# Nanobody variants against bacterial translation initiation factor IF-3

Target, IF-3: MNERIRVPQVRLIDENGGQVGVVPTQQALQMAREKGLDLMEVSPNAQPPVCKICDYGKFKYEKKKKEHQARKKQTVIKVKEVQLRPQTDVHDLEYKFRNIRQFLEDGDKAKITIMFRGREITYVDQGFKIMRDLAERVKDIGSIEAPPKLEGKKLIMVLAPGKKPVGPAKHGPIIRTSETGSSGPSIVGSQGSSGENEG

Starting nanobody, numbered sequentially along the chain: QVKLEESGGGLVQAGGSLRLSCAASGRTDSIIIVGWFRQTPGKERELVAAIDLDDGDTHYADSVKGRFTISRDNAKSTVYLQMNSLKPEDTAVYYCAAMVTNAPGLYWGPGTQVTVSS

Folding the sequences together gives this model.
């Protein structure tokens, strides 16, 4: 920060978020001083490092506030572990899928694990297929947080709860006032609804 | 990444023996389990034998128990399949496959033909 920035040049962002470009570090320091602000490295590993003119005290306060709020949200979400067998038949898979779906609807993460023993190497590719099929089947109510990956003898995937974004580009038909009219509404509160809503 | 290469296949009379080799290269320290598979035309690939490289545990299909032996030479990064008392039913393309940590699936060798004549 400020005089501790020892590189000869920096990519400078002004106090309004505008990019000034690559300038000598001393010029960037002078620009910050002229505004009564600080010069802060926001990307020290970039070439050249990226620096921003800002009020460091305000920045530090807002960063801590944002981190605190994110941590509170994170502590309400639980991770439910689901273990599948490498040779689980279709009927048993459907029960497991329903459970995983329920966890995501309840706002919990699902950590799905398949453990392989030596002879079960024959099922590894099938295990990846099961993971992909599962992710596809719940994409309306969840997303992949960690894609399927072998960690030793375990295949692990993590799914996070979340409504599919009714993306602004594809949310163009507003569900309450249907000006563009053609797409079905995304049911934004459906996780809070009980009972069957499907026909 | 891991690369596998089989060798040792060929033509053999019933009752004879062959030894297949699966040589691994690349990140061989990341290999956890090696399996030998075989496939006959019109059938699905089947597991023949597997070895867990961590603890040395082995597994064999019922059709080959007592006749086939899987083993390893860690110094050469090679896994072997010793095939004894061969039968015409053992005729197939034999593949090795490796389960590798941090991989998106199994790594497969190109296969080697074993033909057992009656």
């Amino acid at each position: 920060m400020n005089e501790r920035i020892r590189v000869p040049q920096v990519r400078l962002i002004d106090e309004n978020g505008g990019q000034v470009g690559v300038v000598p570090t001393q010029q960037a320091l002078q620009m910050a001083r002229e505004k009564g602000l600080d010069l802060m490295e926001v990307s020290p590993n970039a070439q050249p490092p990226v620096c921003k003119i800002c009020d460091y005290g305000k920045f530090k306060y807002e960063k801590k506030k944002k981190e605190h709020q994110a941590r509170k949200k994170q502590t309400v979400i639980k991770v439910k572990e689901v273990q599948l067998r490498p040779q689980t038949d279709v009927h048993d898979l459907e029960y497991k899928f329903r459970n995983i779906r329920q966890f995501l609807e309840d706002g919990d993460k699902a950590k799905i694990t398949i453990m392989f023993r030596g002879r079960e190497i024959t099922y590894v590719d099938q295990g990846f297929k099961i993971m992909r099929d599962l992710a596809e089947r719940v994409k309306d109510i969840g997303s992949i947080e960690a894609p399927p990956k072998l960690e030793g003898k375990k295949l692990i995937m993590v799914l996070a709860p979340g409504k599919k974004p009714v993306g602004p580009a594809k949310h163009g038909p507003i569900i309450r006032t249907s000006e563009t009219g053609s797409s079905g509404p995304s049911i934004v509160g459906s996780q809070g609804s009980s009972g069957e809503n499907e026909g | 990444q891991v690369k596998l290469e089989e060798s040792g296949g060929g033509l053999v009379q019933a009752g004879g023996s062959l030894r297949l080799s699966c040589a691994a290269s690349g990140r061989t320290d990341s290999i956890i389990i090696v399996g030998w598979f075989r496939q006959t035309p019109g059938k699905e690939r089947e597991l023949v034998a597997a070895i867990d490289l961590d603890d040395g545990d082995t597994h064999y299909a019922d059709s080959v128990k007592g006749r086939f032996t899987i083993s390893r030479d860690n110094a050469k990064s090679t896994v072997y399949l010793q095939m004894n008392s061969l039968k015409p039913e053992d005729t197939a393309v034999y593949y090795c496959a490796a389960m590798v940590t941090n991989a998106p699936g199994l790594y497969w060798g190109p296969g080697t033909q074993v033909t057992v004549s009656s």

None of these binders was made or assayed; all structures and binding effects are predictions.

## Round 1: G35→Y and P104→S

Binder G35, in CDR1, grazed target I121, and P104, in CDR3, grazed target F128. Together, the substitutions reduced predicted affinity. The variant could not be placed reliably on the target. Tyrosine may have been too large for the space beside I121, but the two effects were not separated.

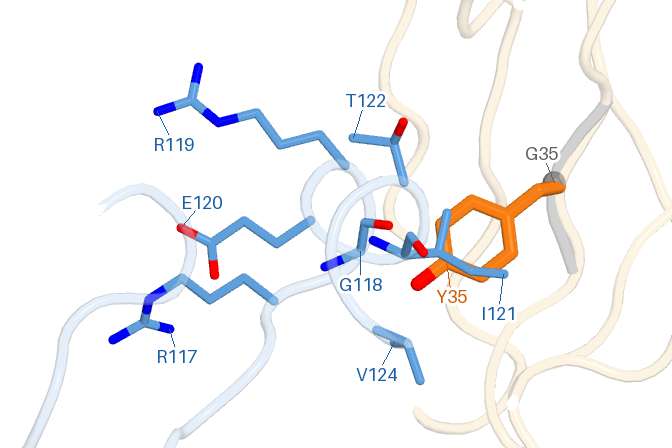
G35→Y overlaid on the parent's pose, with the old residue gray, the new one orange and target residues, including G118, I121 and T122, blue. These views use one predicted model apiece and draw its polar contacts as dashes; the text follows the consensus of the predictions, so the two can differ.

## Round 2: I33→R and G35→P

In CDR1, binder I33 packed against target G118 and I121, and G35 lay at the edge of I121. The variant was predicted to bind far less tightly than the parent. Its binding geometry was uncertain. Arginine may have put charge into a nonpolar contact, or proline may have distorted the backbone.

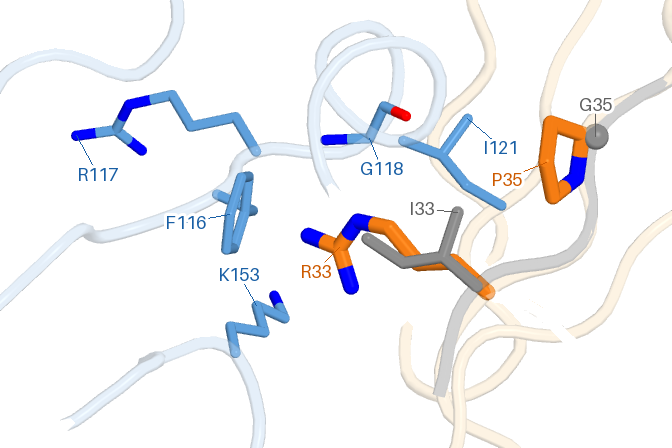
I33→R and G35→P overlaid on the parent's pose, near target G118, I121 and K153.

## Round 3: P104→T

Binder P104, in marginal contact with target F128, was changed alone. The variant was modelled as a far better binder and became the parent. T104 only brushed target F128 and P148, so the contacts did not explain the gain. Removing proline's ring may have let the CDR3 backbone adopt a more suitable shape.

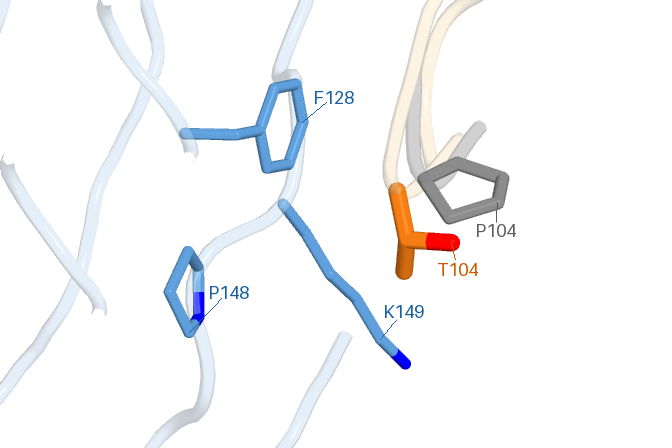
P104→T beside target F128, P148 and K149.

## Round 4: N102→T and L106→V

In CDR3, binder N102 shared a backbone-to-backbone hydrogen bond with target L150, on a strand. Binder L106 lay against the target's helical residues I121, V124 and D125, with a backbone hydrogen bond to D125. For this pair, binding was expected to fall sharply.

Both hydrogen bonds persisted and T102 packed against target K149, but neither V106 nor the binder's framework residue L47 packed against I121. The shorter valine may have loosened the fit around that side chain, although threonine could also have contributed.

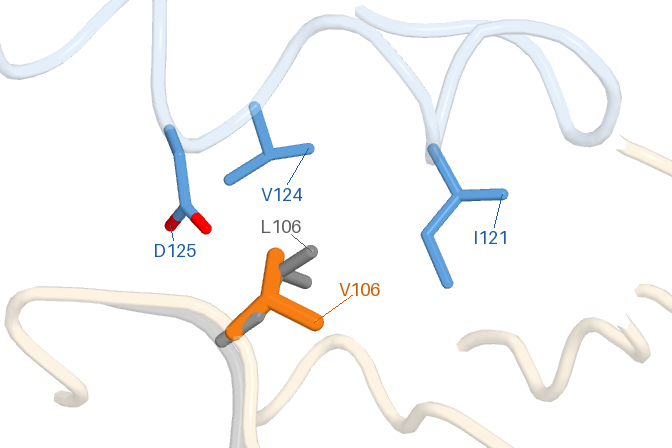
L106→V beside target I121, V124 and D125.

## Round 5: I32→E

Binder I32, in CDR1, rested against target loop residues G152 and K153. The substitution was roughly neutral for predicted affinity and was not kept. E32 still met G152 but lost the packing against K153 and formed no salt bridge with it. A hydrophobic side chain therefore seemed dispensable here.

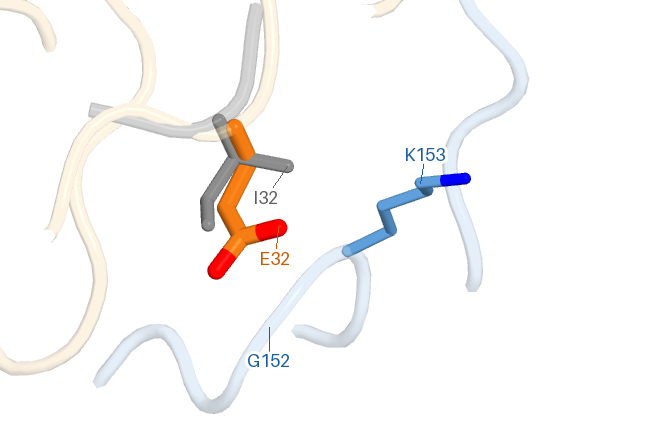
I32→E beside target G152 and K153.

## Round 6: I33→E

Glutamate replaced binder I33, which covered target G118 and I121. The variant was predicted to bind much less tightly than the parent. No dependable model of the complex emerged. This single change suggested a need for nonpolar character, since a carboxylate would shed water against these residues with little compensation.

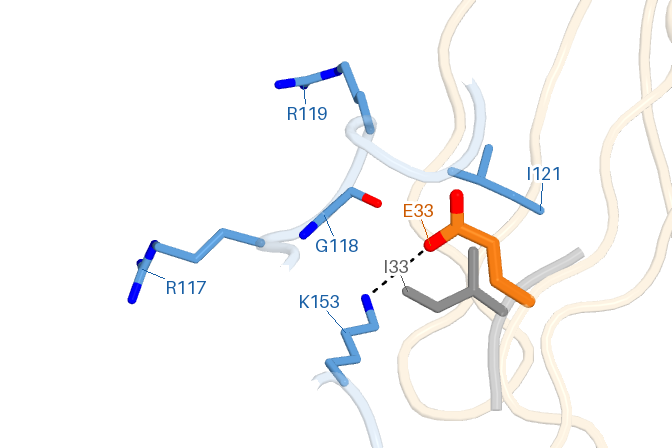
I33→E with target G118, R119, I121 and K153.

## Round 7: G35→R and T101→S

Binder G35 lightly touched target I121, and T101, in CDR3, hydrogen-bonded to the backbone of target G152. The variant was computed to be a far worse binder. Its contacts could not be assigned. Because serine retains a hydroxyl, crowding by arginine seemed the likelier cause, though neither change was tried alone.

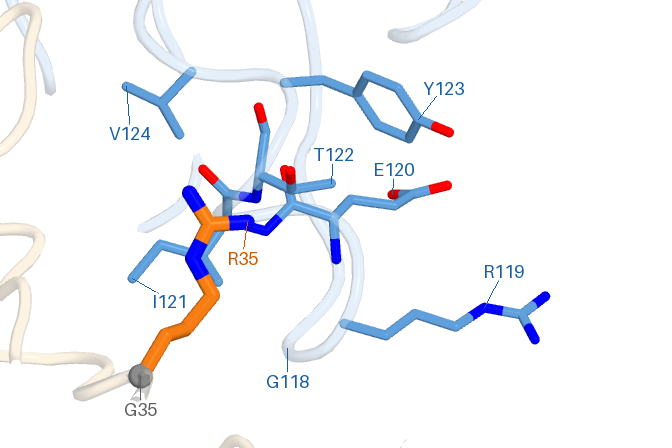
G35→R overlaid on the parent's pose, near target I121, T122 and V124.

## Round 8: I32→S and L106→W

Binder I32 contacted target G152 and K153, while L106 sat against target I121, V124 and D125. With both changed, binding was expected to drop steeply. The variant had no well-defined position on the target. Tryptophan may have overfilled the space occupied by leucine, though a cost from serine was not excluded.

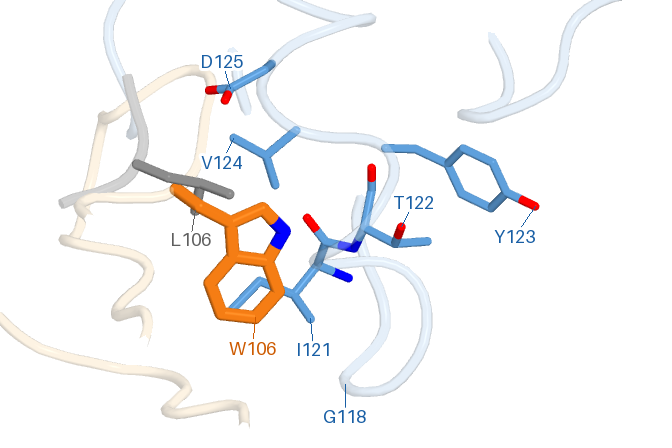
L106→W overlaid on the parent's pose, near target I121, V124 and D125.

## Round 9: D54→Y and G105→F

Binder D54, in CDR2, just reached target K153, and G105, in CDR3, skimmed target D125 and F128. The substitutions greatly reduced predicted affinity. The new interface could not be modelled with confidence. Either the loss of negative charge near the lysine or added bulk at the glycine could have been responsible.

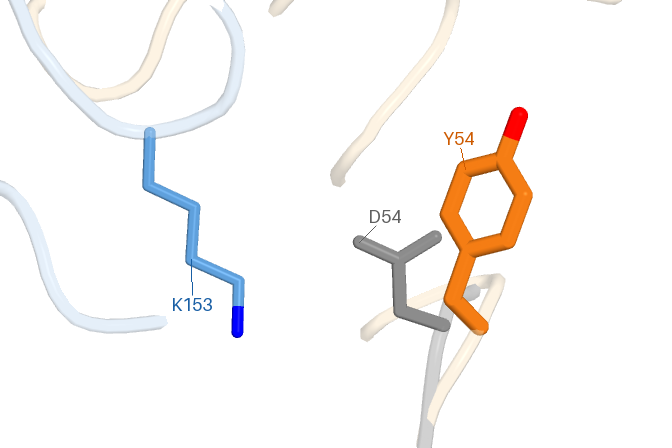
D54→Y overlaid on the parent's pose, near target K153.

## Round 10: I33→W and V100→T

Binder I33 packed against target G118 and I121, whereas V100, in CDR3, only grazed target L150. The variant was predicted to bind far less tightly than the parent. Its orientation remained unresolved. Tryptophan is largely nonpolar, so size may also have mattered at position 33, although the polar threonine was another possible cause.

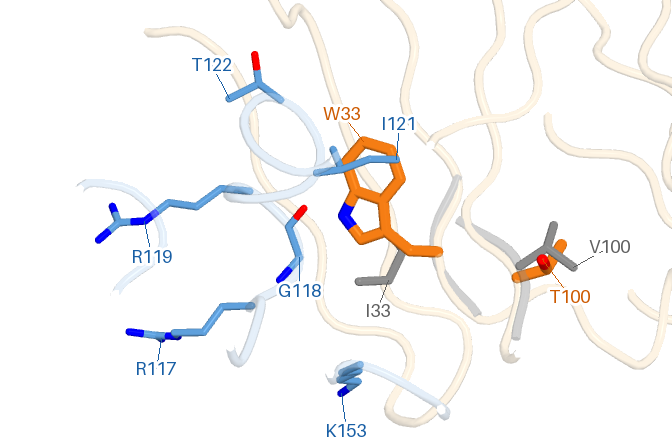
I33→W and V100→T overlaid on the parent's pose, with target G118, I121 and K153.

## Round 11: M99→W

Binder M99, in CDR3, spanned the site, touching target F116, I121 and V124 as well as L150 and K153. The tryptophan variant was modelled as a much worse binder. No reliable contacts were obtained. A flexible methionine could probably thread between these residues where a broad, rigid indole could not.

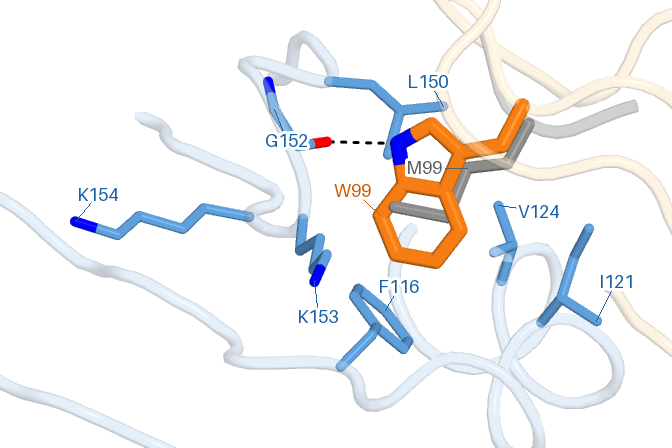
M99→W among target F116, I121, V124, L150 and K153.

## Round 12: V100→F and N102→L

Binder V100 brushed target L150, and binder N102 was hydrogen-bonded to the same residue through their backbones. For these changes, binding was expected to fall greatly. The bound arrangement was uncertain. Although both replacements were hydrophobic, their bulk may have hindered the close approach of the two backbones.

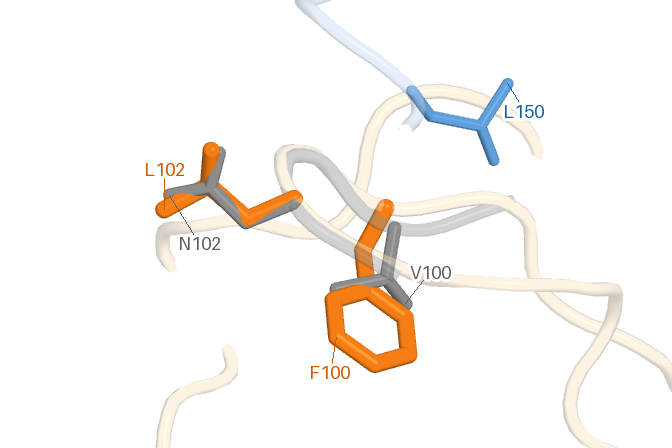
V100→F and N102→L overlaid on the parent's pose, near target L150.

## Round 13: L106→I

Binder L106, which contacted target I121, V124 and D125, was exchanged for its isomer. The substitution reduced predicted affinity. I106 retained I121 and V124 but lost both the packing and the backbone hydrogen bond with D125. As with valine in round 4, branching next to the backbone may have fitted this helical surface less well.

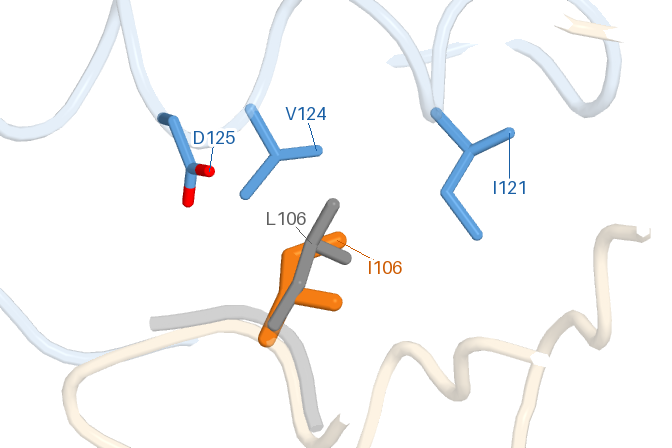
L106→I beside target I121, V124 and D125.

## Round 14: V100→A and N102→G

Binder V100 made only glancing contact with target L150, which binder N102 engaged through its backbone. The variant was predicted to bind more tightly than the parent and replaced it, carrying T104 forward.

A100 still grazed L150 and G102 preserved the hydrogen bond, so the contacts offered no explanation. Backbone pairing needs no side chain, and smaller residues may have eased the loop against the target strand. Neither change could be credited separately.

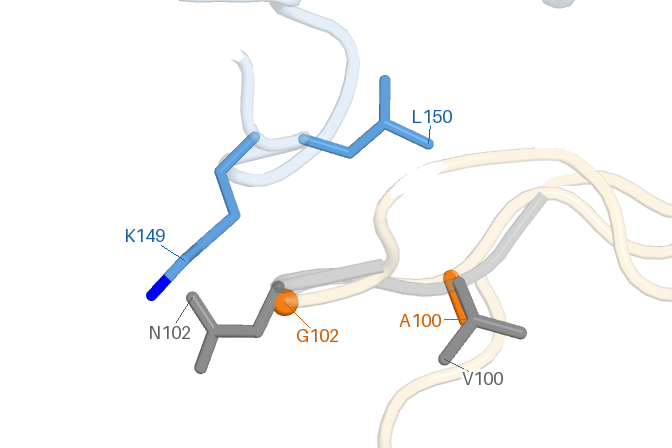
V100→A and N102→G beside target K149 and L150.

## Round 15: D55→E and G105→F

Binder D55, in CDR2, lay at the fringe of target K153, and G105 skimmed target D125, F128 and L150. The variant was computed to bind far worse. It could not be positioned with confidence. G105→F had now accompanied large losses with different partners, suggesting that the phenyl ring fitted poorly or that the loop needed glycine's flexibility.

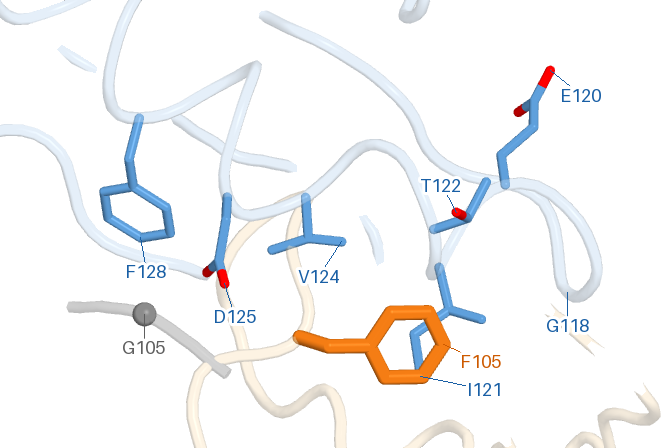
G105→F overlaid on the parent's pose, near target V124, D125 and F128.

## Round 16: D54→K and T101→I

Binder D54 sat at the margin of target K153, and T101 hydrogen-bonded to the backbone of target G152. For this pair, binding was expected to fall. K54 made no persistent target contact, and I101, lacking a hydroxyl, merely brushed target L150 and G152. The missing hydrogen bond, repulsion between the lysines, or both could have accounted for the decline.

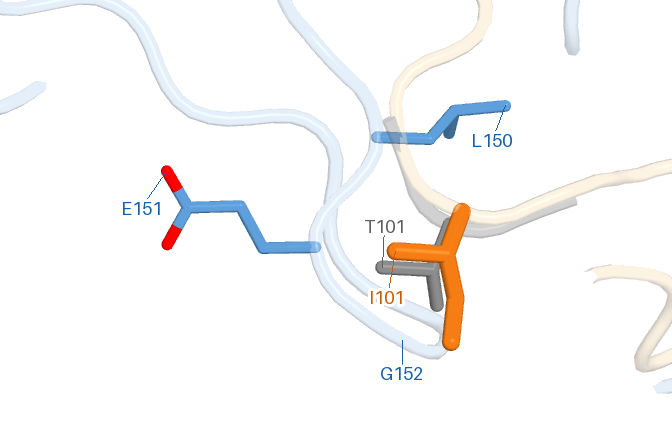
T101→I beside target L150, E151 and G152.

## Round 17: I32→S and T104→F

Binder I32 packed against target G152 and K153, while T104 lightly touched target F128 and P148. The substitutions enhanced predicted affinity, and this variant became the parent.

S32 packed against G152 and hydrogen-bonded to its backbone. F104 lay against target P147 and K149, whose ring and aliphatic stem can both suit an aromatic group. Binder I33 also gained packing against target K153, and binder L47 against target T122, while binder L106 lost its packing and hydrogen bond with target D125. Either change may have driven the gain. Serine's presence here also pointed to tryptophan as the likelier liability in round 8.

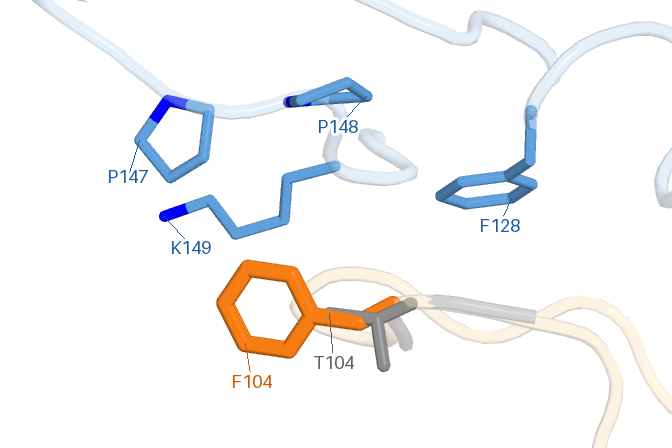
T104→F beside target F128, P147, P148 and K149.

## Round 18: M99→A and F104→V

Binder M99 contacted target F116, I121, V124, L150 and K153, and F104 covered target P147 and K149. The variant was modelled as a worse binder and was not kept.

A99 only grazed I121 and L150, and V104 retained K149 but not P147. Binder S32 lost its hydrogen bond to target G152, although binder L106 regained its contacts with target D125. Reduced nonpolar packing at one or both shortened side chains probably outweighed that recovery.

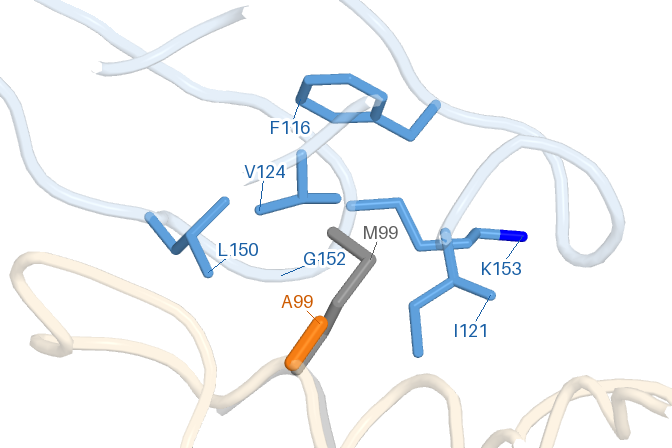
M99→A among target F116, I121, V124, L150 and K153.

## The design with I32→S, V100→A, N102→G and P104→F

The best design overall came from round 17. It was predicted to bind far better than the starting nanobody, and its interface was modelled with confidence.

Final sequence: QVKLEESGGGLVQAGGSLRLSCAASGRTDSISIVGWFRQTPGKERELVAAIDLDDGDTHYADSVKGRFTISRDNAKSTVYLQMNSLKPEDTAVYYCAAMATGAFGLYWGPGTQVTVSS

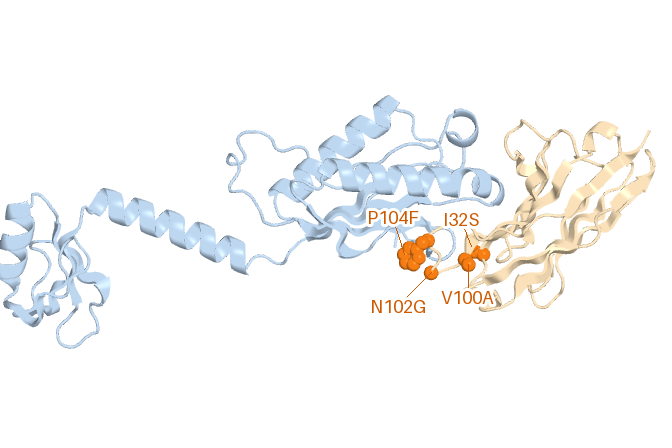
The final complex, with the target pale blue, the binder pale orange and side chains that differ from the start as orange spheres.

The predictions favored a binder that held two parts of IF-3: the helical surface around I121 and the strand and loops from P147 to K153. Binder I33, F37, L47, M99 and L106 surrounded target I121 with hydrophobic side chains, and M99 bridged to the second part. Medium-sized nonpolar residues did best at the positions varied in this cluster: isoleucine at 33, methionine at 99 and leucine at 106.

Along the strand and loops, the predictions favored small residues that engaged the target's backbone. Binder G102 and A103 paired with target L150, a small A100 lay alongside, and the hydroxyl-bearing S32 and T101 hydrogen-bonded to target G152. Binder position 104 accommodated an aromatic ring against target P147 and K149. Binder D52 formed a salt bridge with target K153, and binder H59 packed against target R119, though neither was varied.

The clearest things to avoid in the binder, judging from predictions for single changes, were proline at 104, glutamate at 33, tryptophan at 99 and isoleucine at 106. Paired changes argued less directly against replacing G35 or G105, placing bulky residues at 100 and 102, enlarging 33 or 106, shortening M99, and removing the hydroxyl at 101 or the negative charge at 54.